The target is an acyl carrier protein (ACP) from Mycoplasmatota. The site is a largely helical, acidic surface, where glutamates and aspartates surround a few hydrophobic side chains, and it extends into an adjoining loop. The binder is an antibody Fv. All structures and outcomes here are computed rather than measured, so real binding may differ.

Target: MENVKAKIIENFTRLARKKVVETDVVKDLKIDSLDLAEIIVLAEEEFNISISDQELMQIVTVQDVVDLVLSKV

Starting Fv: VH: EVKLVESGGGLVQPGGSLRLACATSGFNFSKYSMSWVRQPPGKALEWLGFIGDKESGETTEYSASVKGRFTISRDNSQSSLYLQMNTLRAEDSATYYCARISRGPLSISRYWGQGTLVTVSA VL: DIVMTQSPSSLAVSAGEKVTMNCKSSQSLYSSNYKRNDLAWYQQKPGQSPKLLIYWASTQFSGVPDRFTGSGSGTDFALTISSVQAEDLAVYYCKQSYNLHTFGGGTKLEIK

Numbering is sequential along each chain. Binder residues are marked VH or VL, and unmarked residues belong to the target. Initially, VH CDR-H3 faces Val41, Glu44, Glu45 and Glu46, while VL meets Leu34, Asp35, Glu38 and Leu42. Each trial is made on the reference, the best design so far.

The first trial, VH Arg100→Ile in CDR-H3, is predicted to bind worse. The arginine forms a salt bridge with Glu45 and a hydrogen bond to Asn48. An isoleucine side chain can do neither, which may be why the variant cannot be placed reliably on the target.

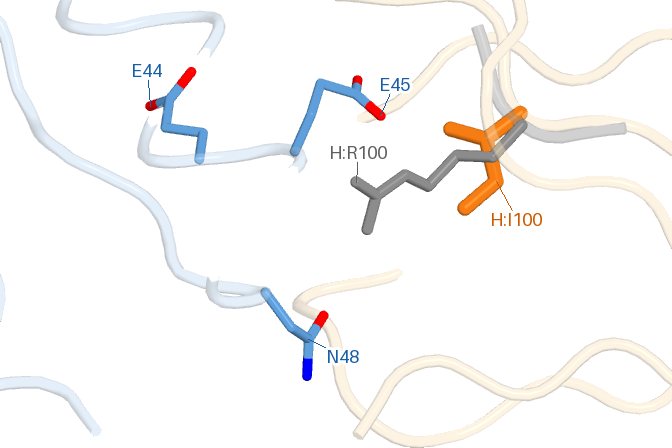
VH Arg100→Ile laid onto the earlier pose near Glu44, Glu45 and Asn48, with the old side chain gray, the new one orange and target residues blue. Dashes in these pictures mark polar contacts in a single prediction; the text goes by what most predictions agree on, which may be fewer bonds.

VH Lys54→Glu in CDR-H2 with VH Gly104→Pro in CDR-H3 is expected to enhance affinity. Neither side chain at VH 54 holds a contact, and the proline only grazes Val41, but VH Pro105 now rests on Ala37 and VH Leu106 on Glu38. Proline may stiffen the loop favorably, though the two mutations cannot be separated here. Both enter the reference.

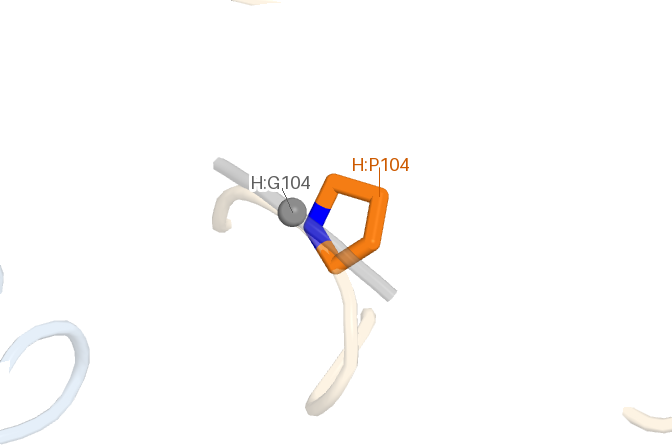
VH Gly104→Pro, with no target residue near enough to draw.

For VH Tyr32→Arg in CDR-H1, the predicted effect is strongly positive. Tyrosine only brushes Glu45, Ile49 and Ser50. Arginine lies against Glu44, hydrogen-bonds to the backbones of Glu44 and Ile49, and forms a salt bridge with Glu45. A long cation with several donors seems well matched to this cluster of carboxylate and carbonyl oxygens. VH Lys31 also gains contact with Ser50, and the mutation is kept.

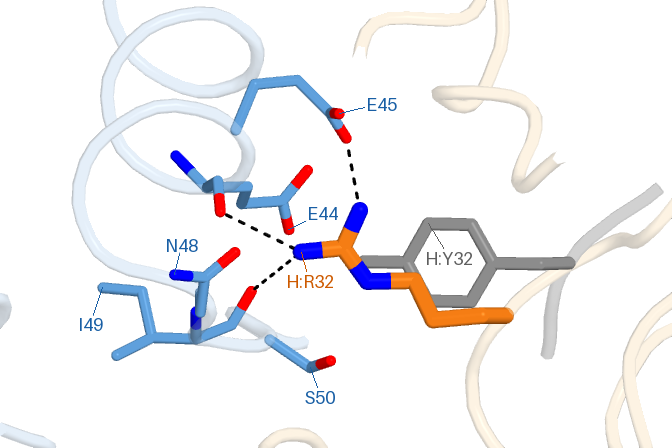
VH Tyr32→Arg beside Glu44, Glu45, Asn48, Ile49 and Ser50.

VH Arg32→Trp is expected to give a weaker binder. The indole lies against Glu44, Glu45 and Asn48, but the salt bridge and both backbone hydrogen bonds go. Bulk apparently cannot replace those polar contacts.

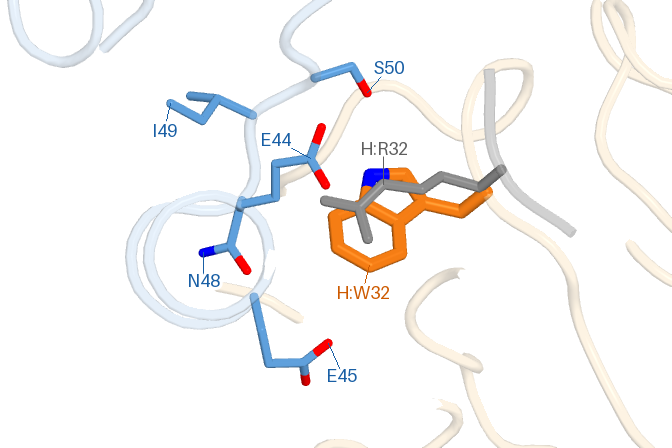
VH Arg32→Trp beside Glu44, Glu45, Asn48, Ile49 and Ser50.

VH Phe27→Thr, also in CDR-H1, is inferior by the score. Threonine hydrogen-bonds to Asn48, which phenylalanine hardly touches, but VH Arg32 loses its Glu44 contacts and its Glu45 salt bridge. The ring may support the loop shape that aims the arginine.

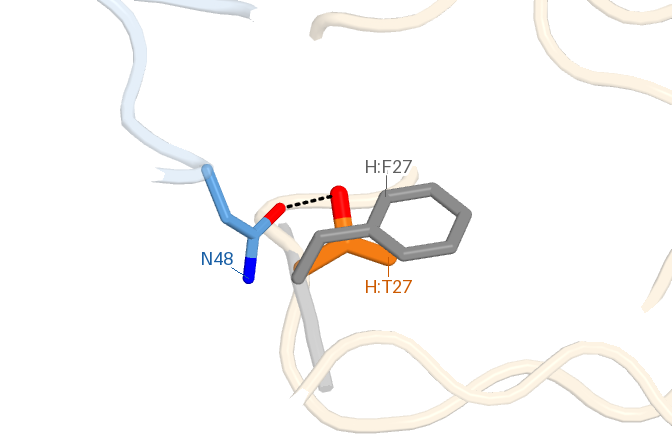
VH Phe27→Thr next to Asn48.

VH Ser107→Thr in CDR-H3 is predicted to bind better. Neither residue makes lasting contact with the target, so the contacts leave the gain unexplained. This variant becomes the reference.

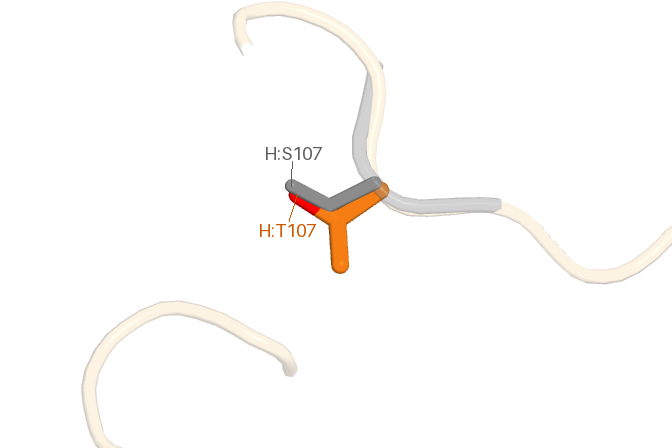
VH Ser107→Thr, with no target residue within drawing range.

Together, VH Leu106→Ile and VH Arg110→Lys in CDR-H3 are expected to reduce affinity sharply. Isoleucine keeps Glu38 and Val41 but misses Leu42. Lysine only skims Glu45 and Glu46, whereas arginine hydrogen-bonds to the Glu45 backbone and pairs with Glu46. Both mutations preserve chemical class and shed contacts, so either could be responsible.

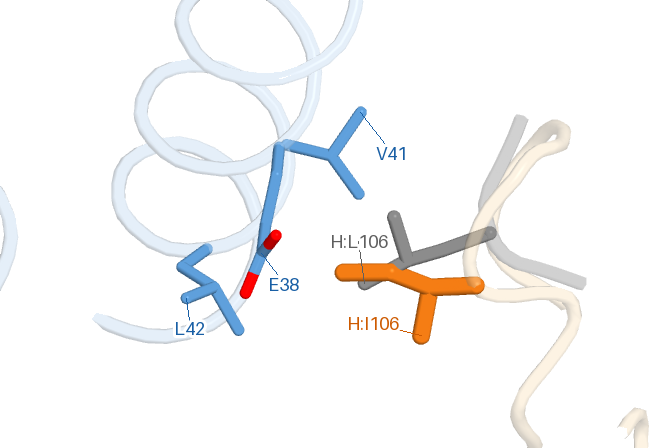
VH Leu106→Ile against Glu38, Val41 and Leu42.

The reversion VH Arg32→Tyr has a strongly negative predicted effect. Light contact replaces the salt bridge and backbone hydrogen bonds, and VH Arg103 loses its salt bridge to Asp53. As with tryptophan, an aromatic ring seems a poor substitute here.

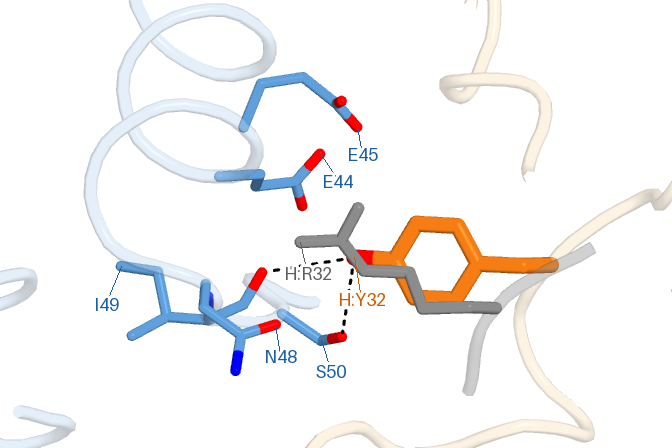
VH Arg32→Tyr beside Glu44, Glu45, Asn48, Ile49 and Ser50.

VH Arg110→His is predicted to bind worse. The Fv adopts another pose, with histidine loosely near Asp32 and Leu34. Shorter and mostly neutral, it probably cannot maintain the arginine's hold on Glu45 and Glu46.

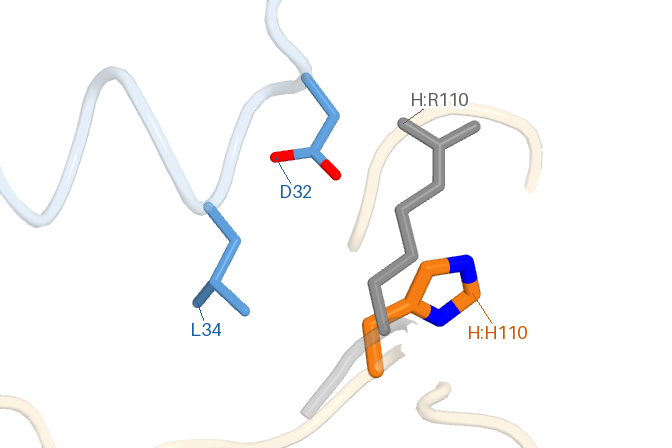
VH Arg110→His near Asp32 and Leu34, with the old binder laid onto the new pose.

VH Arg110→Lys with VL Thr59→Val in CDR-L2 is expected to be a much weaker binder. The pose again shifts. Lysine pairs with Asp32 and Asp35 and touches Leu34, while valine meets Asp53 and Met57, away from the threonine's faint contacts with Arg14 and Glu38. Neither mutation is isolated, but the new salt bridges evidently do not make up for the lost arrangement.

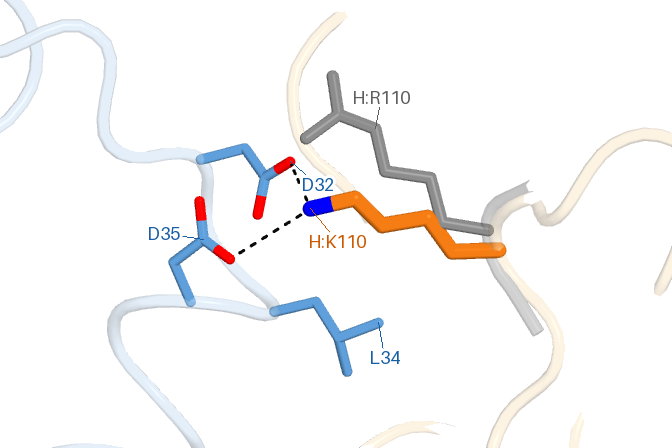
VH Arg110→Lys near Asp32, Leu34 and Asp35, with the old binder laid onto the new pose.

VH Arg103→Met in CDR-H3 with VL Arg36→Tyr in CDR-L1 is far inferior by the score. Methionine retains none of the arginine's bonds to Glu44, Asp53 and the Ile51 backbone. Tyrosine keeps Leu34 but gives up the Asp35 salt bridge. Removing two cations from an acidic interface is the likely cost, with each one's share unknown.

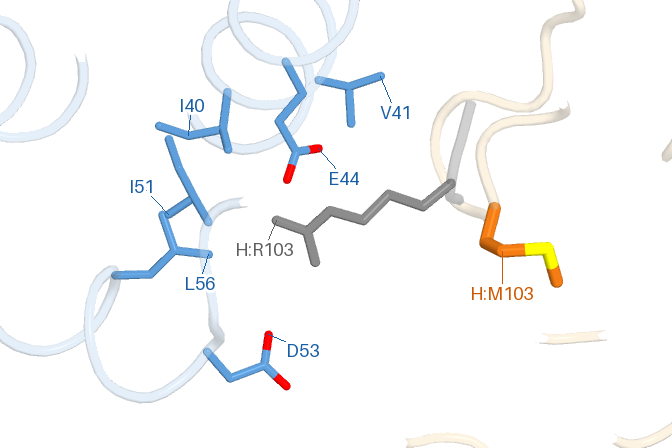
VH Arg103→Met among Ile40, Val41, Glu44, Ile51, Asp53 and Leu56.

Pairing VH Leu106→Phe with VH Tyr111→Asp in CDR-H3 is predicted to bind much worse. Phenylalanine trades Leu42 for Ala37. Aspartate loses the tyrosine's contact with Asn48 and brings negative charge close to Glu45, and VH Arg32 loses both backbone hydrogen bonds. Poor fit and repulsion may each contribute.

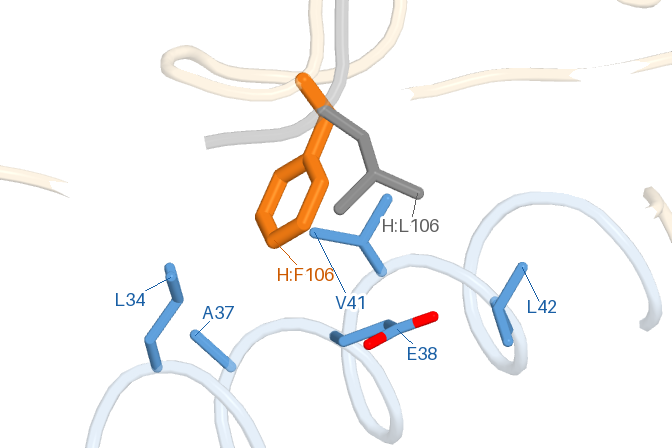
VH Leu106→Phe among Leu34, Ala37, Glu38, Val41 and Leu42.

VH Leu106→Asn is expected to reduce affinity substantially. Leucine spans Glu38, Val41 and Leu42, while asparagine holds only Val41. A polar amide seems ill suited to this mostly hydrophobic patch.

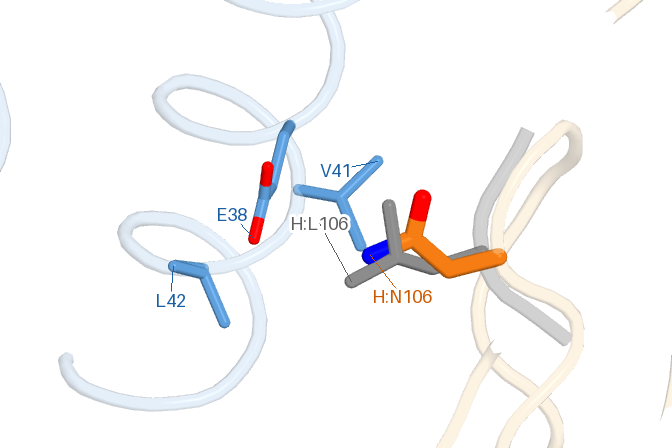
VH Leu106→Asn facing Glu38, Val41 and Leu42.

With VH Ser102→Tyr in CDR-H3, the predicted effect is strongly negative. Serine sits against Glu45, and with tyrosine no dependable pose emerges. The ring may simply be too large for the space.

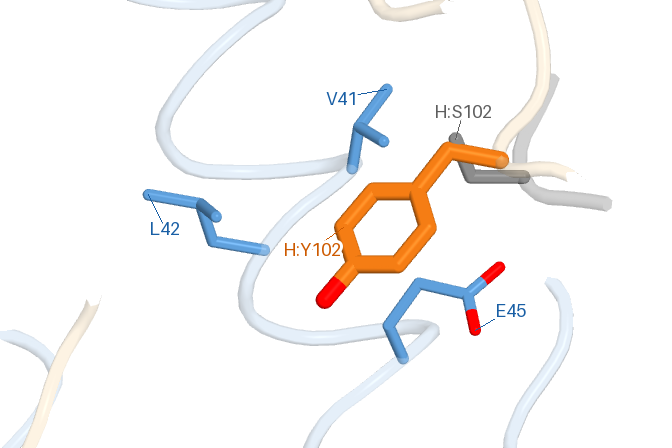
VH Ser102→Tyr near Val41, Leu42 and Glu45.

VL Trp56→Gly in CDR-L2 leaves predicted affinity about unchanged. The indole's contacts with Leu34 and Glu38 vanish, but VL Lys35 reaches Leu34, VL Arg36 pairs with Glu38 and VL Tyr55 hydrogen-bonds to Arg14. These neighbors may compensate. The reference keeps tryptophan.

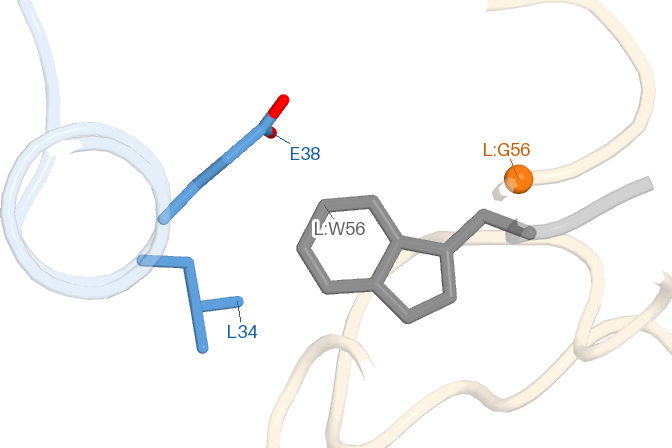
VL Trp56→Gly beside Leu34 and Glu38.

VH Pro105→Ser in CDR-H3 is expected to give a far weaker binder. Proline rests on Leu34 and Ala37, whereas serine just grazes Val41, and VH Leu106 loses Glu38. The ring probably supplies both nonpolar surface and loop rigidity.

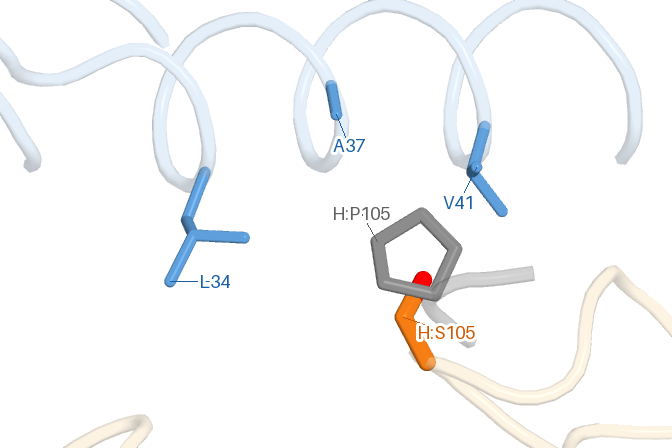
VH Pro105→Ser near Leu34, Ala37 and Val41.

VH Ser102→Gly is predicted to bind much worse. The contact with Glu45 disappears and the pose changes. Taken with the tyrosine result, this suggests that the position needs a small side chain, with glycine leaving a gap or loosening the loop.

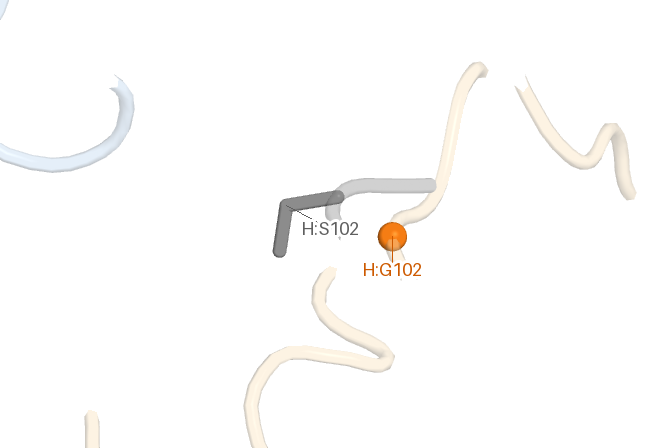
VH Ser102→Gly, with the old binder laid onto the new pose and no target residue near enough to draw.

Reverting both VH Arg32→Tyr and VH Glu54→Lys is markedly inferior by the score. Tyrosine again makes only faint contacts where arginine forms bonds, and VH 54 stays clear of the target. The tyrosine reversion alone gives a similar result, so the role of VH 54 remains unresolved.

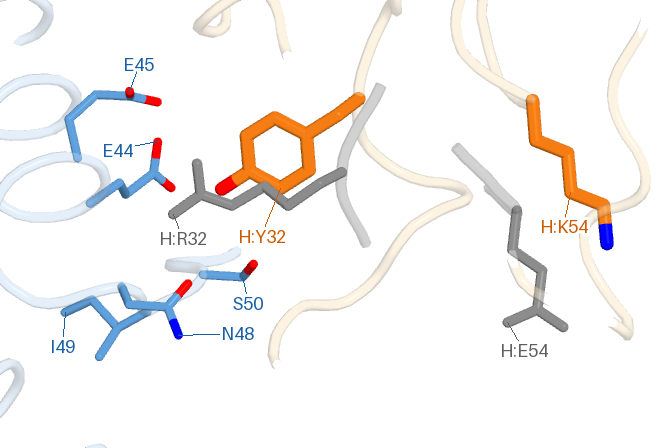
VH Arg32→Tyr with VH Glu54→Lys, showing Glu44, Glu45, Asn48, Ile49 and Ser50.

The best design carries VH Tyr32→Arg, VH Lys54→Glu, VH Gly104→Pro and VH Ser107→Thr. It is predicted to bind far better than the starting Fv, through a confidently modelled interface.

Final Fv: VH: EVKLVESGGGLVQPGGSLRLACATSGFNFSKRSMSWVRQPPGKALEWLGFIGDEESGETTEYSASVKGRFTISRDNSQSSLYLQMNTLRAEDSATYYCARISRPPLTISRYWGQGTLVTVSA VL: DIVMTQSPSSLAVSAGEKVTMNCKSSQSLYSSNYKRNDLAWYQQKPGQSPKLLIYWASTQFSGVPDRFTGSGSGTDFALTISSVQAEDLAVYYCKQSYNLHTFGGGTKLEIK

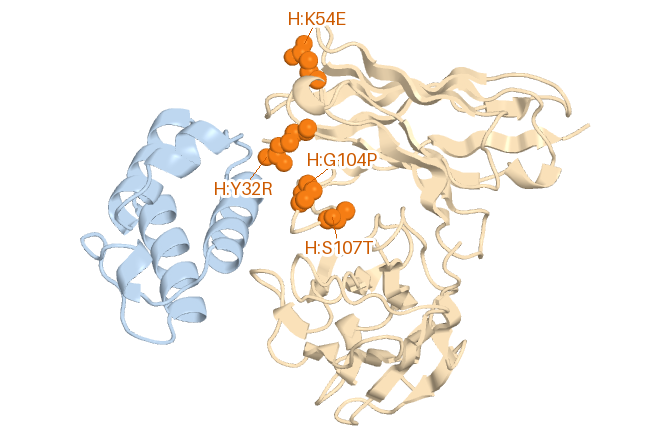
The final complex, with the target pale blue, the binder pale orange and side chains that differ from the start as orange spheres.

The predictions favor arginines that meet this target's carboxylates and nearby polar groups together: VH Arg32 at Glu45 and the Glu44 and Ile49 backbones, VH Arg100 at Glu45 and Asn48, and VH Arg110 at Glu46 and the Glu45 backbone. VH Arg103, at Glu44 and Asp53, and VL Arg36, at Asp35, fit the pattern, though they are tested only jointly.

The hydrophobic patch is best served by VH Pro105 on Leu34 and Ala37, and by VH Leu106 on Val41 and Leu42. VH 102 favors the small serine. VH Phe27, VH Thr107 and the pair of VH Glu54 and VH Pro104 appear to help indirectly, while VL Trp56 seems dispensable.

The predictions argue against neutral replacements for the arginines, polar side chains on the hydrophobic patch, and bulk or glycine at VH 102. On evidence from paired mutations only, they also disfavor lysine at VH 110 and added negative charge beside Glu45.